# Mutating a minibinder against a Pelistega SCO family protein

The target is an SCO family protein from Pelistega.

Target sequence: MMKRFVLWLGLFLCLNGSSYAKLHGSSIEGTSLGRAWTAINTKGQVLSAEQMRGKLSLYFFGFTQCPDVCPTTLLSLSEMLTLLDEGEREQVRVVLVSIDPERDTPEILKAYLANFGADFEGLTGSSAQIKQLATSFKVFYRKTPLKNGTYTMEHSANLFLLDKKGNAKLFYYGDVKPESLASDIKTLLND

Starting binder: TVIEILRRFQKAVKRMLSKIEKKIEKSNNPDKKSKDRKRKRRLLKILQRIQKRLQREEKKMKR

Modelled complex:
């Protein structure tokens, strides 16, 4: 009697463990990443971190004058959204945070984002707002002078996924496959 | 400027198209080819949208 109960309990635990979906992103659960900030959206409206709640939010830090990594990443994110059904897409927000707010005005950011075949949120603001926002995610960036007297921005192409309550959940490197992102998002939406 | 941003984006999309065309030509996997052709079609639509916007913005500049 007792041996059969223990065997059945062990089998039950193994089945429950096997039922959990594999996540492709690295867990950042329990951190305070991205919980408090303000910024300006592409309509020129002030937004706060709290106003992003109600949807899964995938954050990417970049800028419109980035020659290759940013457009490649944003096109990959646009592909990821096509792997979701309409109901799933309505529960997800993809956000470009500009690290170059002096050149990326709301109008410039809006014009840039309109070209990716998806409805992306864009965040810019004062230099102080963007520095504070980036610091809240522990994202660092710097200005690098160019030979022609202008500059570029150096930054990591990492992605941060926050849940509907604004809690940090998953981290990705910028080369993550669209299929992997979509799979993780579907898993989190079903929980 | 908006024109400079659109020209940089156009260049990036053209590079991505060139890369995916080479992948399609070299692949022997029909499923991989099908996925890459779908990606190529999406990139072509994006490129057409960029080109149309560039024409509008360049026309505004000449006024």

Every structure and change in binding described here is a computational prediction, not a measurement.

## The binder's two helices

Trial 1 pairs V2I in helix 1 with R39L in helix 2. The starting binder has no reliably modelled placement, so neither old residue has known contacts. What would you expect these mutations to do to binding?

Result: They probably weaken it, and the starting sequence remains the working design. The placement is still uncertain, so contacts cannot explain the decline, and neither mutation can be singled out.

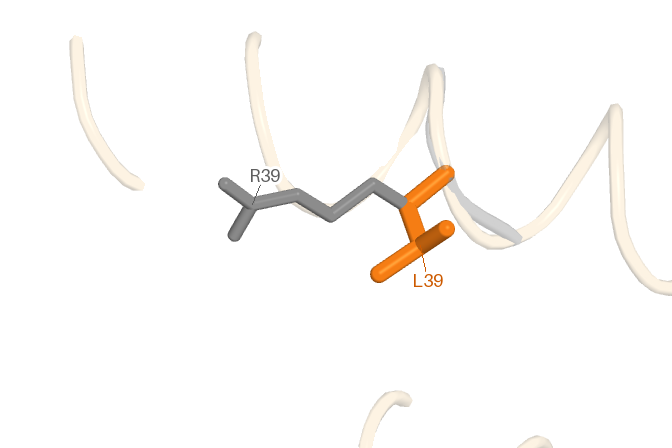
R39L, with no target residue near enough to draw; close-ups show old side chains in gray, new ones in orange and target residues in blue. Here and below, any dashes link polar atoms that lie close in one sampled model; the discussion ignores those that don't recur across predictions.

Trial 2 makes I5F in helix 1, again with no dependable contacts for the old residue. What happens to binding?

Result: It likely goes up sharply, and I5F enters the working design. The binder now has a defined pose, with F5 nestled against the target's T64, I108, A111 and Y112. The broad aromatic ring probably fills this largely hydrophobic patch better than isoleucine can, anchoring the helix.

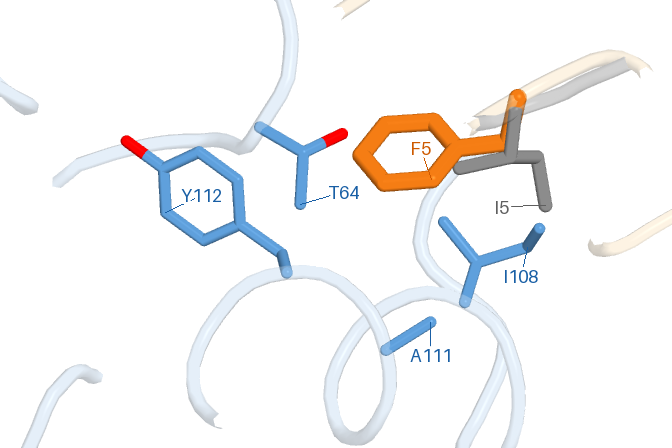
I5F beside target T64, I108, A111 and Y112, with the old binder overlaid on the new pose.

Trial 3 makes R42Q in helix 2. R42 lies against the target's L75 and E79, forming a salt bridge with the latter. How would you sum up the consequence for binding?

Result: Greatly enhanced binding is predicted, and R42Q is carried forward. Q42 keeps the L75 contact but gives up E79. Elsewhere, binder R39 settles against L75, while binder I50 leaves target N115. Perhaps the shorter, neutral side chain lets the helix sit better around L75, which would outweigh the lost charge pair.

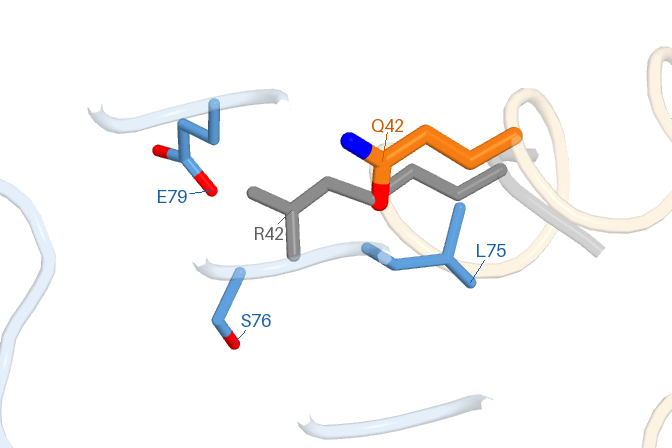
R42Q with target L75, S76 and E79.

## The target-facing side of helix 1

Trial 4 makes F9Y. The binder's F9 rests on target Y112, N115 and F116. Is adding a hydroxyl to its ring expected to increase affinity?

Result: No, a decrease is expected, and F9 stays. Y9 retains only Y112. The salt bridge from binder K19 to target D68 also disappears, as does binder K38's contact with target E79. The polar hydroxyl may fit poorly here and nudge the whole binder.

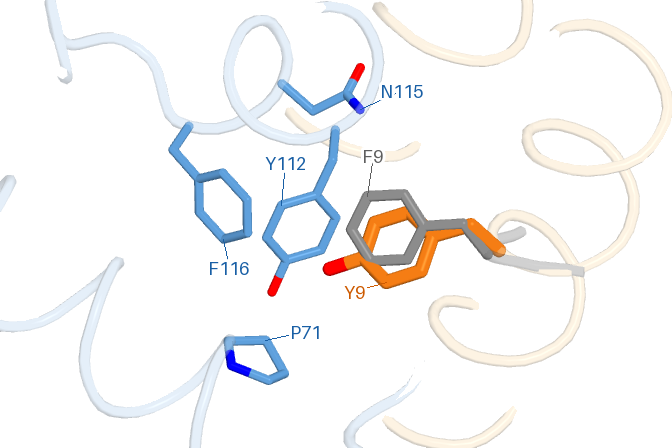
F9Y with target P71, Y112, N115 and F116.

Trial 5 reverses a charge with R8E. The binder's R8 only grazes target Q65. What would you expect this to do to binding, if anything?

Result: Probably nothing much, so the working design keeps R8. E8 makes no lasting contact, which suggests that the brush with Q65 contributes little.

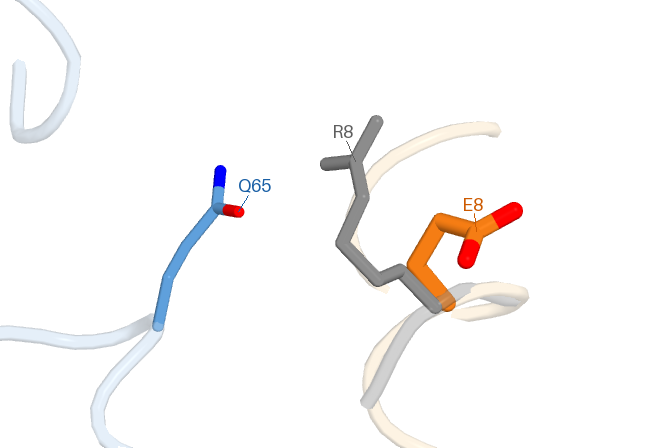
R8E with target Q65.

Trial 6 makes F9L, replacing the ring that meets target Y112, N115 and F116 with a smaller, branched side chain. What happens to binding?

Result: It likely falls steeply, and F9 is retained. The binder adopts another pose, with L9 against target S78 and E79. Since tyrosine also does worse, the site seems to prefer a side chain that is both aromatic and nonpolar.

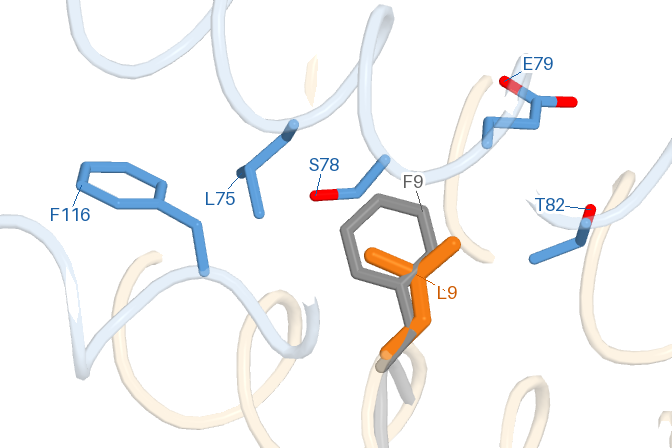
F9L with target L75, S78, E79, T82 and F116, the old binder overlaid on the new pose.

## Around target L75 and the binder's N-terminus

Trial 7 makes R39G in helix 2. R39 leans on target L75 and hydrogen-bonds to target S76. What is the consequence for binding?

Result: Much reduced binding is predicted, so R39 stays. G39 has no stable contact with the target. Arginine offers a long stem for packing and a polar tip for hydrogen bonding, and losing both probably explains the drop. Glycine may also loosen the helix.

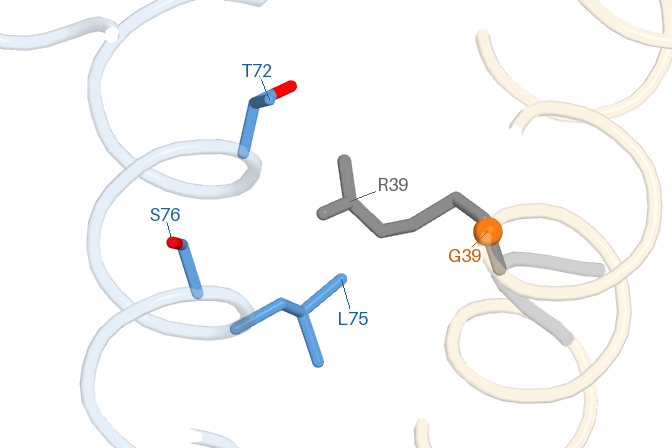
R39G with target T72, L75 and S76.

Trial 8 makes V2P at the start of helix 1, where V2 touches target E107. Should affinity increase?

Result: No, little change is expected, and V2 remains. P2 has no persistent contact, and the modelled pose differs. Proline is often tolerated in a helix's first turn, but the altered pose makes it hard to judge what the E107 contact is worth.

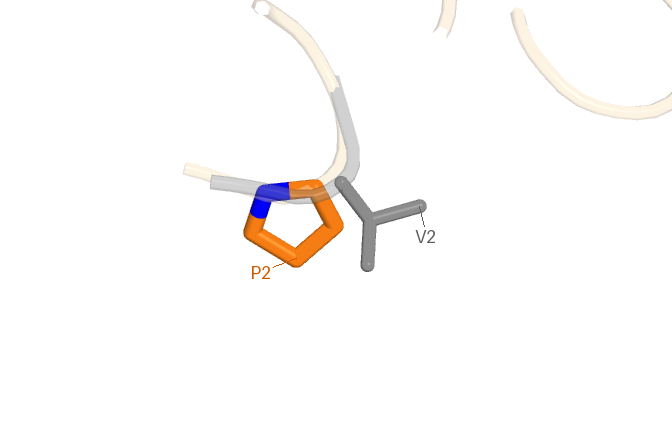
V2P, with the old binder overlaid on the new pose and no target residue near enough to draw.

Trial 9 combines M16V in helix 1 with Q42L in helix 2. M16 sits against target P71, and Q42 against target L75. What would you expect of binding now?

Result: It probably weakens greatly, and neither mutation is kept. V16 merely skims target D68, and L42 makes only faint contact with L75. Binder K38 loses target E79, while binder R39 loses both L75 and S76. Valine may be too short to reach P71, or leucine may disturb the fit around L75; this trial cannot separate the two.

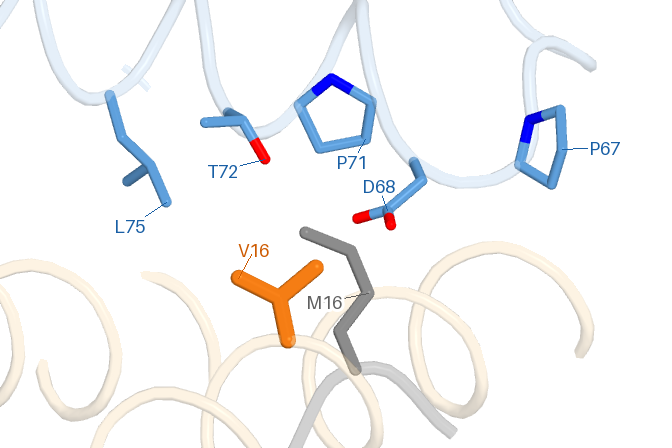
M16V with target P67, D68, P71, T72 and L75.

Trial 10 pairs L43I with I46M in helix 2. Both old residues contact target L75, and I46 also meets target N115 and F116. What happens to binding?

Result: It likely goes up, and both mutations join the working design. I43 has only a light hold on L75, while M46 keeps the partners that I46 had. Binder Q42 gains a hydrogen bond to the backbone of L75, and binder I50 returns to N115. The reshaped hydrophobic face may seat the helix more snugly, though the credit belongs to the pair.

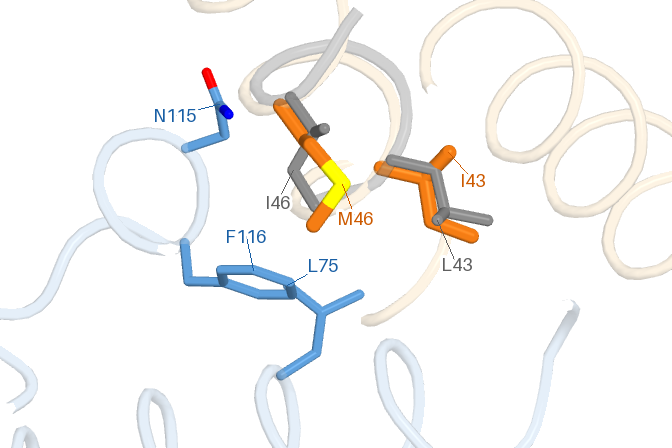
L43I and I46M with target L75, N115 and F116.

## The rim and outer surface

Trial 11 makes K35R in helix 2, where K35 has no steady partner on the target. What is the consequence for binding?

Result: Essentially unaltered binding is predicted, and K35 stays. R35 finds no partner either, so exchanging one positive side chain for another probably leaves the interface as it was.

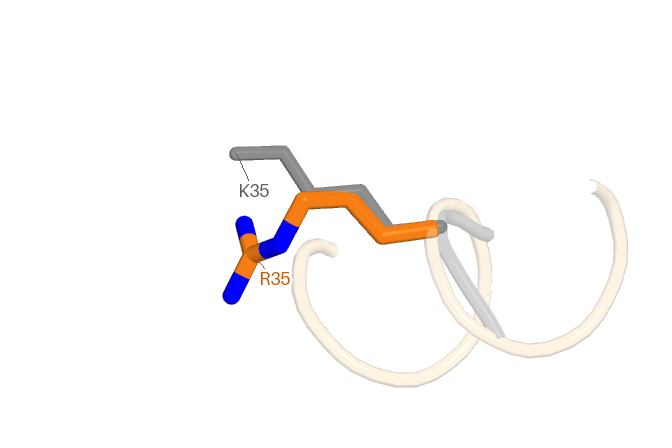
K35R, with no target residue near enough to draw.

Trial 12 makes A12T in helix 1, where A12 just brushes target P67. Is affinity expected to rise?

Result: No, it is expected to stay about level, so A12 remains. T12 does press more fully against P67. Any benefit may be offset by threonine's poorer suitability for a helix.

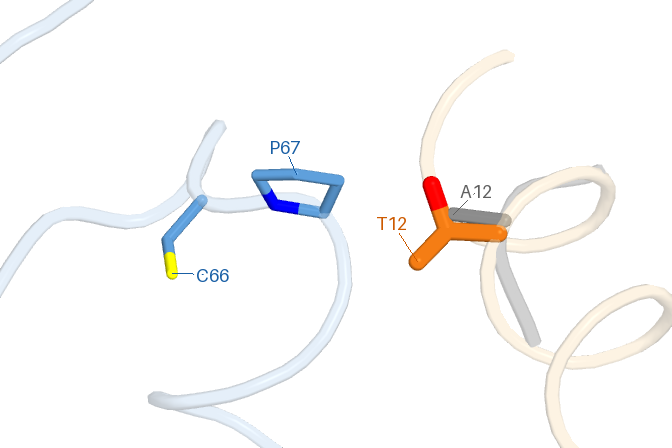
A12T with target C66 and P67.

Trial 13 makes I3L in helix 1. I3 has no lasting contact with the target. What would you expect this to do to binding?

Result: Probably very little, and the working design keeps I3. L3 also stays clear of the target, so its different branching presumably goes unfelt.

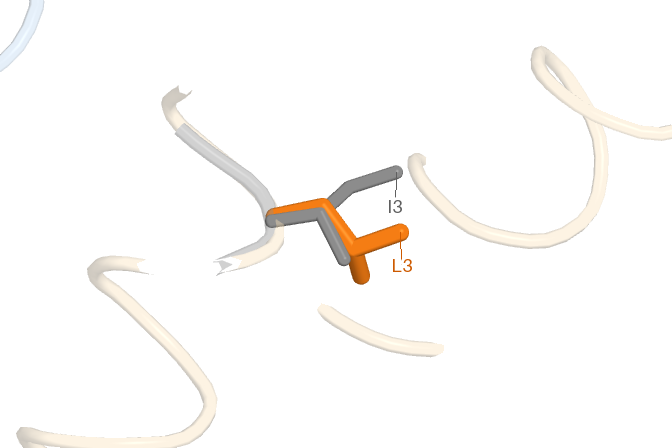
I3L, with no target residue near enough to draw.

Trial 14 makes R37K in helix 2, where R37 does not consistently reach the target. What happens to binding?

Result: It likely stays put, and R37 is retained. K37 preserves the charge and makes no stable contact, consistent with a position outside the interface.

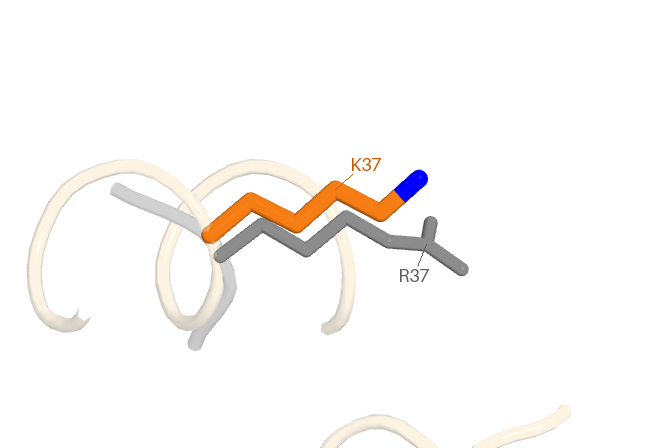
R37K, with no target residue near enough to draw.

Trial 15 combines K35R with K45E in helix 2. Neither lysine has a steady target contact. How would you sum up the effect on binding?

Result: Binding is predicted to be much the same, and neither mutation is adopted. E45 stays unengaged, but R35 now forms a salt bridge with target E179. A peripheral charge pair may add little, as water competes for both partners.

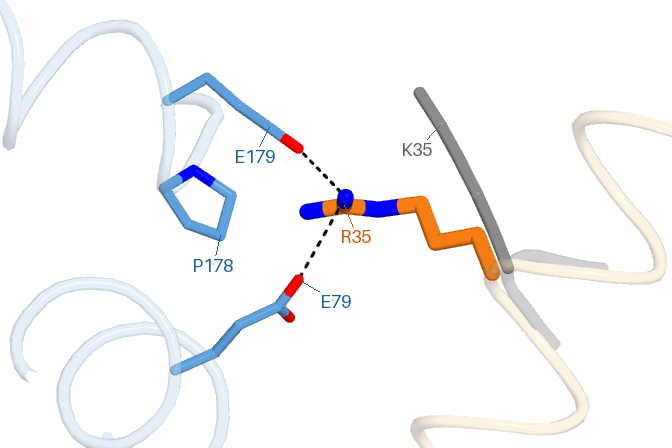
K35R with target E79, P178 and E179.

## What the target wants

The best design carries I5F, R42Q, L43I and I46M. It has a confidently modelled interface and is predicted to bind far better than the start.

Final binder: TVIEFLRRFQKAVKRMLSKIEKKIEKSNNPDKKSKDRKRKRQILKMLQRIQKRLQREEKKMKR

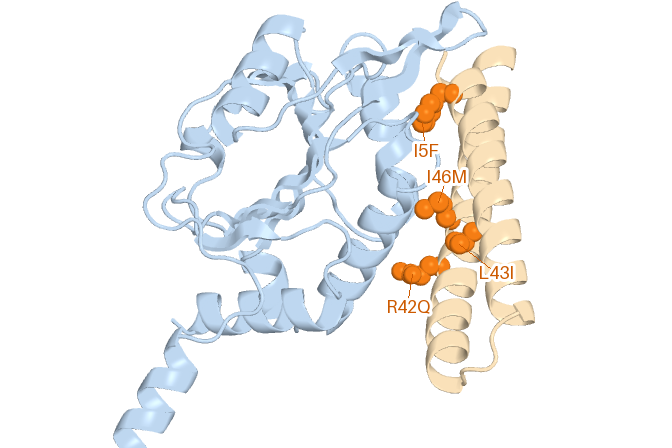
The final complex, with the target pale blue, the binder pale orange and side chains that differ from the start shown as orange spheres.

On helix 1, the predictions favor two phenylalanines: F5 against target T64, I108, A111 and Y112, and F9 against target Y112, N115 and F116. Further along, binder M16 reaches target P71, and binder K19 pairs with target D68.

On helix 2, they favor side chains that gather around target L75. R39 combines that contact with a hydrogen bond to target S76 and a salt bridge to target E79, which binder K38 also engages. Neutral glutamine suits position 42 better than arginine, and I43 with M46 is the preferred hydrophobic pair. Binder R49 and I50 meet target N115, and binder R53 meets target A111, though these positions are untested.

The predictions argue against tyrosine or leucine at 9, glycine at 39, and the combinations M16V with Q42L and V2I with R39L. The substitutions tried at binder positions 3, 8, 12, 35, 37 and 45 make little computed difference, even when they add a contact.